Designing a nanobody against a class I SAM-dependent methyltransferase

Target, a class I SAM-dependent methyltransferase from Pseudomonadota: MTDTKPITEHWTHVASQWIDWAGRPGHDAFWKYRDGLAAYVGRGTGRALEIGCGEGRVSRELKSLGYDVTASDAVTAMLDAARRADSAHRYVLADAASLPFAPASFDLVMAYNVLMDLDDMAAALRDARRVLKPGGLLFVS

Starting nanobody, numbered sequentially along the chain: QVQLVESGGGLVQVGGSLRLSCVVSGSFFDFSYVGWYRQAPGKRREMVADIDIFDDTTYAGSVKGRFTISRDNAKKTSYLQMNNVKPEDTGVYYCRLNQFRSYWGQGTQVTVSS

Predicted structure:
Amino acid sequence: MTDTKPITEHWTHVASQWIDWAGRPGHDAFWKYRDGLAAYVGRGTGRALEIGCGEGRVSRELKSLGYDVTASDAVTAMLDAARRADSAHRYVLADAASLPFAPASFDLVMAYNVLMDLDDMAAALRDARRVLKPGGLLFVS
Amino acid sequence: QVQLVESGGGLVQVGGSLRLSCVVSGSFFDFSYVGWYRQAPGKRREMVADIDIFDDTTYAGSVKGRFTISRDNAKKTSYLQMNNVKPEDTGVYYCRLNQFRSYWGQGTQVTVSS
């Protein structure tokens, strides 16, 4: 087959460069990561919540798509970094399992690569659904 | 450490006005909820007014139309404007903030005299 062996050698070389690039602090959203998110979520003007926002890269993408973004994280240092990077419209220090919002507050709830790091993923999912409006979009990855 | 300090309480005549303030320190982050509660002697603490992260307000029926809750995010301060006060408004007024948990201020006394 024409491409299997040469592609493997090329891919090994490219993977090394990719790993180095992906490990850099302050990494902007992956081109693939960002494009997939934008395509799935789409542009909007509704209220978005990001649970576990970290330093804010996904919140910044949601903001660039037009959403009114509330960024939340349980870690003070992460949320402060997100705030200094102007990642959202609001910054709330919060436990994902006990979100301090009323039911049906958000049009979009985003939990990107965060639920696995929670003590109680089931409680976090129930609370994410609680704060999501009927017909709203829940994005979990 | 998050701290809440109420102020502006005191003696006010029936029909008068009073403005309470609640200053939050120890956090750079936005409030998800700010509420004002009150407790009269021998009674349970009851909600008076609250304001959510989107500035939507809710009032107890007994104060609706007379009290107004507001906040100034830049000053980390919530206000309760009390107009046309009645004797039943007498009590200790507390502000409440939700973050990880509920935080409460120490309270400020309001006494309505005839």

All structures and effects on binding described here come from computational prediction, not from laboratory measurement.

Round 1. Relative to the starting nanobody, our first parent sequence, F54M is predicted to strongly disfavor complex formation. In the binder's CDR2, F54 lies against target R47, R90 and F106, whereas the methionine variant cannot be placed reliably. A flat ring probably suits these arginine and aromatic neighbors better than a flexible chain does.

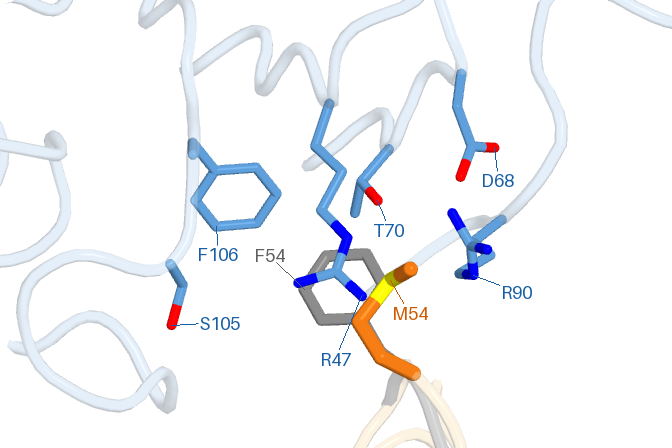
F54M overlaid on the parent pose near target R47, R90 and F106, with the old side chain gray, the new one orange and target residues blue. Here and below, any dashes link polar atoms that lie close in one sampled model; the text goes by what most predictions agree on, which may be fewer bonds.

Round 2. Of the parent sequence and F28I+F29S+V34I+F100M, the better predicted binder is the variant. In CDR1, F28 only grazed target R83, while F29 covered target T76, L79, D80, Y91 and L93. Now I28 takes over T76 and L79, and its backbone hydrogen-bonds to R83. The small S29 meets target V92 and L93 and hydrogen-bonds to the L93 backbone, while binder D30 gains a salt bridge with target R83. Binder I34 makes no steady contact, and M100 in CDR3 keeps the partners of F100. The rearranged CDR1 may fit better, but this round cannot assign credit. All four mutations carry forward.

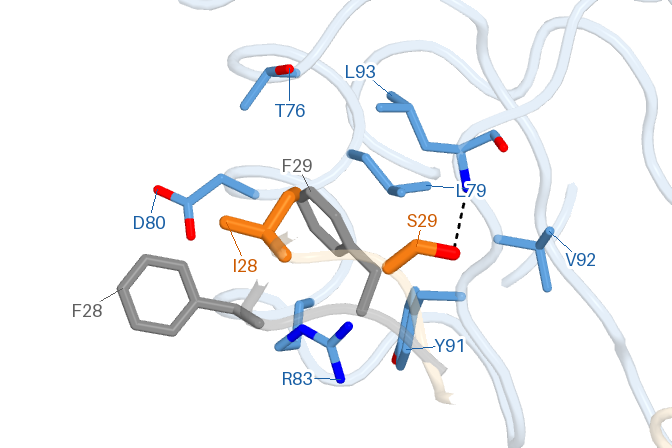
F28I and F29S with target T76, L79, R83, V92 and L93.

Round 3. According to the prediction, N98G binds worse than the parent sequence. In CDR3, N98 rests against target P100, which glycine hardly reaches, and binder S32 replaces Y33 against that proline. Removing the side chain may cost packing or loosen the loop, and N98 stays.

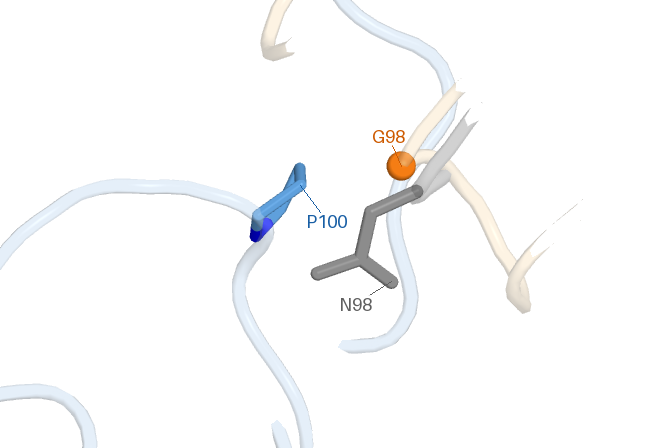
N98G beside target P100.

Round 4. N98L seems to leave predicted complex formation about unchanged. Leucine preserves the contact with target P100, and binder S32 again replaces Y33 there. Since that exchange accompanies both substitutions, glycine's penalty more likely reflects its missing side chain. The parent sequence is retained.

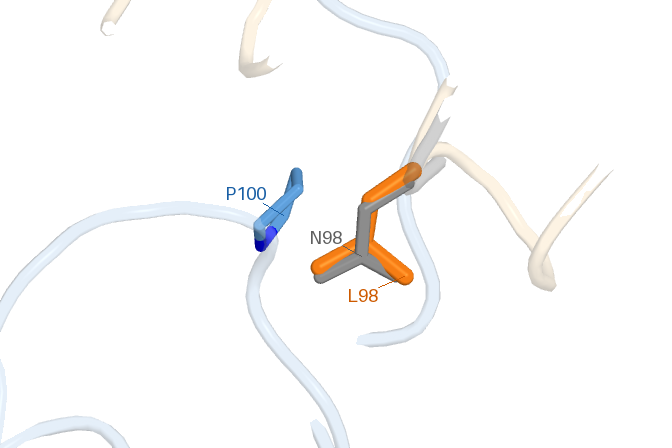
N98L beside target P100.

Round 5. Between the parent sequence and I28V+D52E+F54L+N98S, the prediction prefers the parent by far. The variant has no dependable binding arrangement. It shortens binder I28, next to target T76 and L79, and N98, next to target P100, while lengthening the peripheral D52. Losing the F54 ring is a plausible cause given round 1, but is not isolated here.

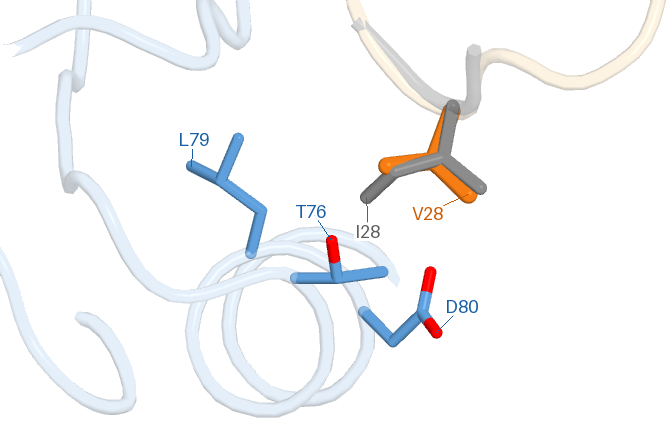
I28V with target T76, L79 and D80.

Round 6. The reversion M100F is predicted to bind worse than the parent sequence. Both side chains touch target A74, A94 and D95, but phenylalanine trades packing against target L93 for a backbone hydrogen bond to it. Flexible methionine may follow this surface more closely. M100 stays, and this single mutation suggests that it contributes to the gain in round 2.

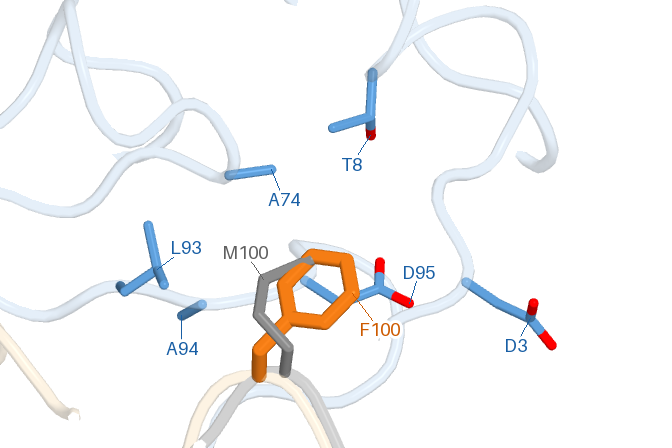
M100F with target A74, L93, A94 and D95.

Round 7. Relative to the parent sequence, Y33L appears to favor complex formation in the model. The tyrosine leaned on target P100; with leucine, this CDR1 position forms a backbone-to-backbone hydrogen bond with the proline, and binder S32 also settles against it. A smaller side chain perhaps lets the main chain approach. Y33L joins the parent sequence.

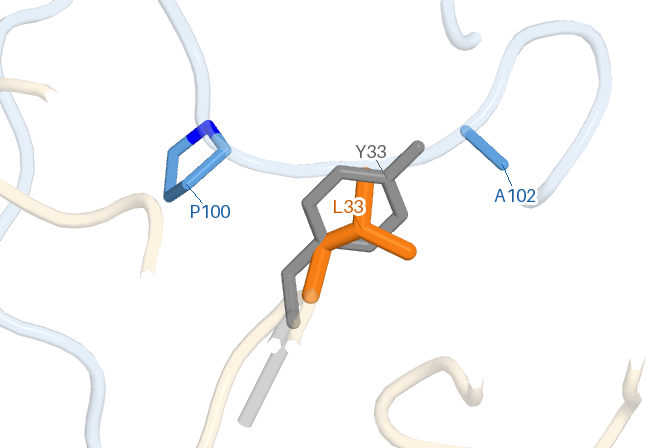
Y33L with target P100 and A102.

Round 8. Of the parent sequence and D30Y+I53L+D56W+M100H, the parent is by far the better predicted binder. The variant's placement is uncertain. It removes two carboxylates, binder D30 and D56, that form salt bridges with target R83 and R47 respectively, and it alters the packing residues I53 and M100. Replacing charge partners with bulky rings plausibly hurts on this arginine-rich surface.

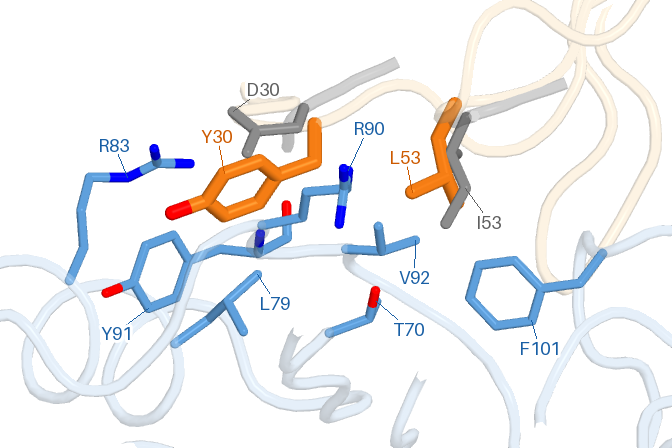
D30Y and I53L overlaid on the parent pose near target R83, R90, Y91 and F101.

Round 9. By the prediction, I28F+S32N+Q99N+M100F binds far worse than the parent sequence. Binder F28 loses target T76 and L79 and the hydrogen bond to R83, while N32 shifts from target P100 to V92. Binder S29 and D30 also lose packing, suggesting a disturbance along CDR1. In CDR3, N99 remains marginal and F100 loses target A74. None of these mutations is kept.

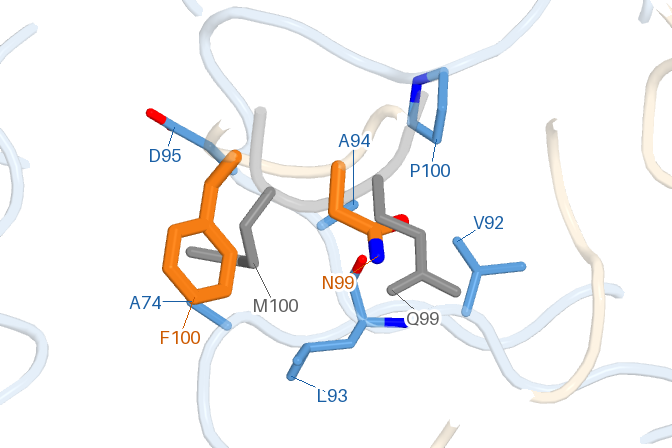
M100F and Q99N with target A74, L93, A94, D95 and P100.

Round 10. N98L, now alongside L33, seems to make no real difference to modelled complex formation. Either side chain contacts target P100, so the amide appears dispensable and extra hydrophobicity brings no evident benefit. The parent sequence keeps N98.

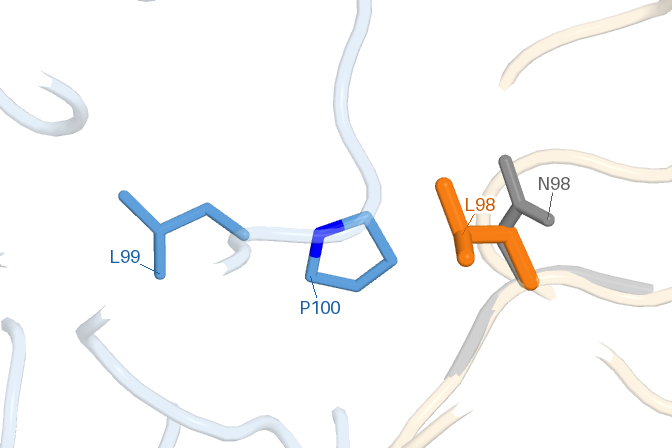
N98L with target L99 and P100.

Round 11. Comparing S29D+S32N+Q99V+M100F with the parent sequence, the much better computed binder is the parent. No reliable complex emerges for the variant. S29D puts a charge where serine fits against target V92 and L93, which may be costly, and M100F is already unfavorable alone in round 6. The effects of S32N and Q99V cannot be separated out.

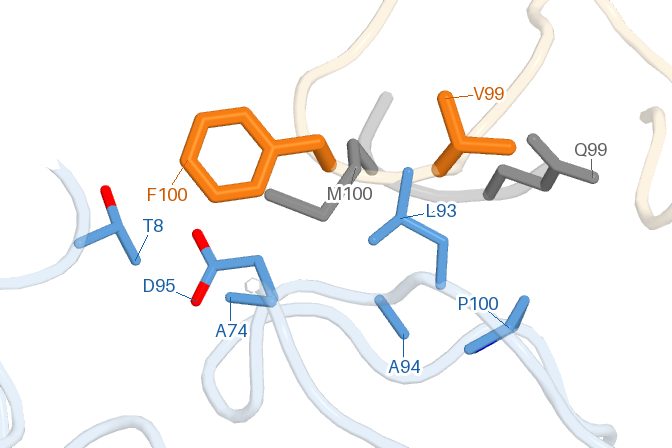
M100F and Q99V with target A74, L93, A94, D95 and P100.

Round 12. F54S is predicted to bind far worse than the parent sequence and is discarded. The model cannot settle on a pose, and serine is probably too small to span target R47, R90 and F106. With hydrophobic methionine also failing, the ring's shape or aromatic character seems to matter.

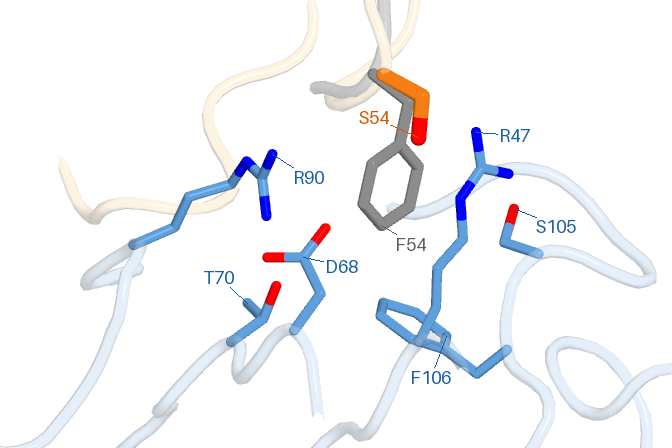
F54S overlaid on the parent pose near target R47, R90 and F106.

Round 13. Relative to the parent sequence, F31I is predicted to favor complex formation. Neither residue at this CDR1 position touches the target consistently, so the contacts do not explain the gain. An indirect effect on loop shape is possible. F31I carries forward.

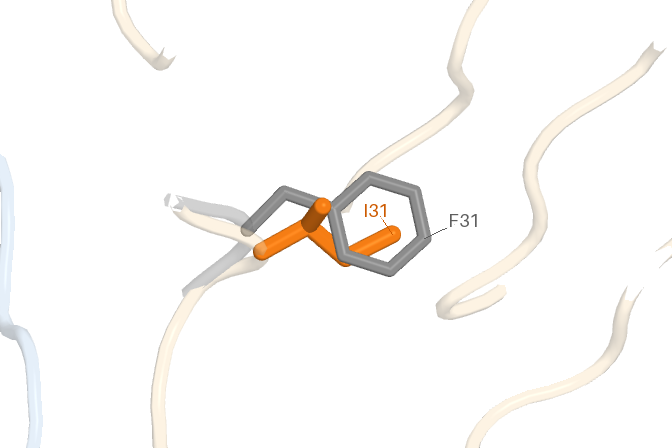
F31I, with no target residue near enough to be drawn.

Round 14. Of the parent sequence and I28F+S32N+N98L+Q99S, the parent is expected to bind far better and is retained. Binder I28 now touches target T76, L79 and D80; F28 keeps only T76 of these, plus the backbone hydrogen bond to R83. Binder N32 and L98 preserve the existing contacts, and S99 exchanges packing against target L93 for a hydrogen bond to its backbone. A poorly fitting F28 would agree with round 9, although both variants also contain S32N.

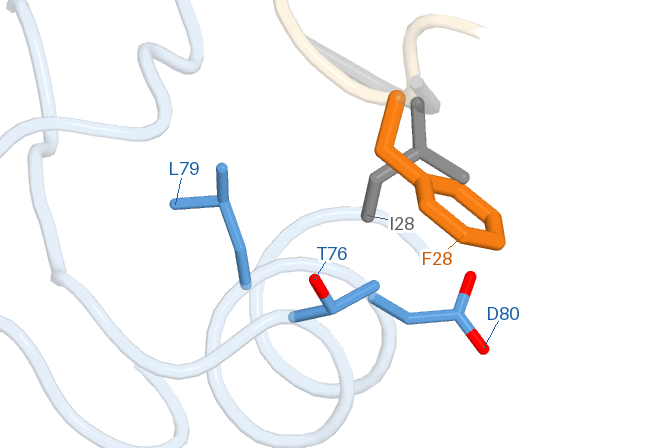
I28F with target T76, L79 and D80.

Round 15. According to the prediction, S27Y+S32L+L33M+N98I binds far worse than the parent sequence. It yields no trustworthy pose and is dropped. Binder positions 32, 33 and 98 all border target P100, so a bulkier residue at 32 might crowd that region. S27Y also adds bulk where serine only skims target L93.

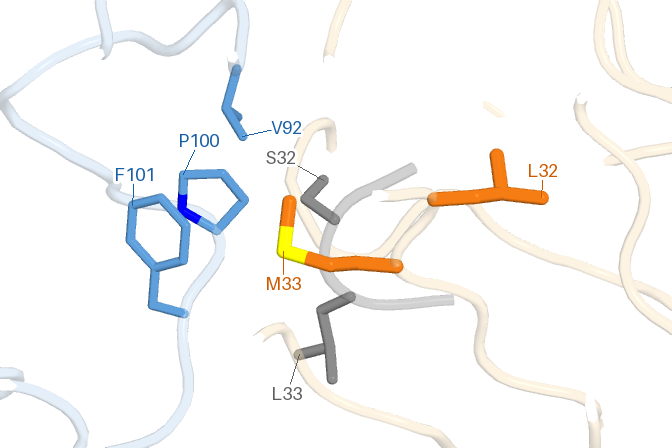
S32L and L33M overlaid on the parent pose near target V92, P100 and F101.

Round 16. Against the parent sequence, I28L+I53V+D56W+M100Y seems to strongly disfavor the modelled complex, leaving its geometry unresolved. Three packing residues change shape together: I28 at the target helix, I53 at target R90 and F101, and M100 near target L93. Binder D56 now only brushes target R47. Several poorer fits may add up, and the parent sequence stands.

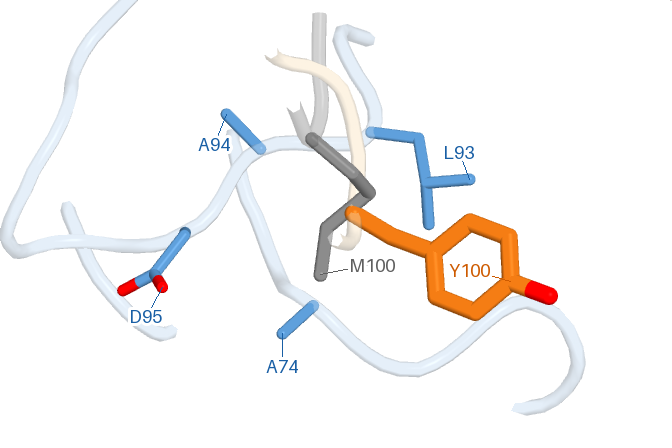
M100Y with target A74, L93, A94 and D95.

The best design overall carries F28I+F29S+F31I+Y33L+V34I+F100M. It has a confidently modelled interface and is predicted to bind far better than the starting nanobody.

Final sequence: QVQLVESGGGLVQVGGSLRLSCVVSGSISDISLIGWYRQAPGKRREMVADIDIFDDTTYAGSVKGRFTISRDNAKKTSYLQMNNVKPEDTGVYYCRLNQMRSYWGQGTQVTVSS

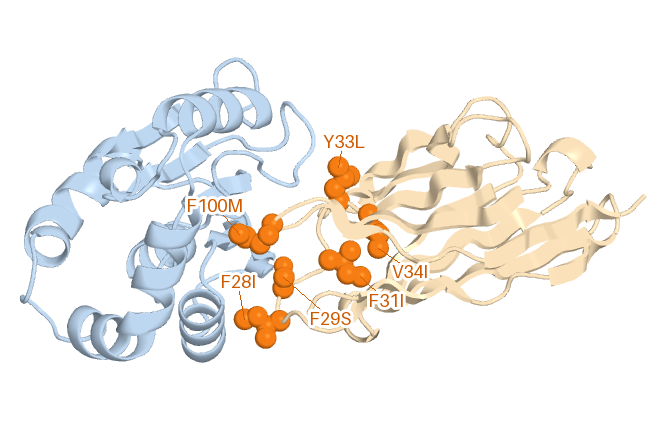
The final complex, with the target pale blue, the binder pale orange and side chains that differ from the start as orange spheres.

What does this target want from a binder? In CDR1, the predictions favor a combination of branched, aliphatic I28 against target T76, L79 and D80, small polar S29 at the target L93 backbone, and acidic D30 pairing with target R83 and hydrogen-bonding to target Y91. They prefer aliphatic I31 and L33 to the original aromatics, with a small S32 beside target V92 and P100.

In CDR2, the clearest predicted preference is for aromatic F54 against target R47, R90 and F106, with hydrophobic I53 alongside. In CDR3, either asparagine or leucine at 98 reaches target P100, and flexible methionine at 100 is favored over phenylalanine. The predictions argue against removing the F54 ring or placing glycine at 98. Less certainly, because these mutations come only in groups, they also discourage phenylalanine at 28, larger residues at 32, and bulky aromatics in place of D30 and D56.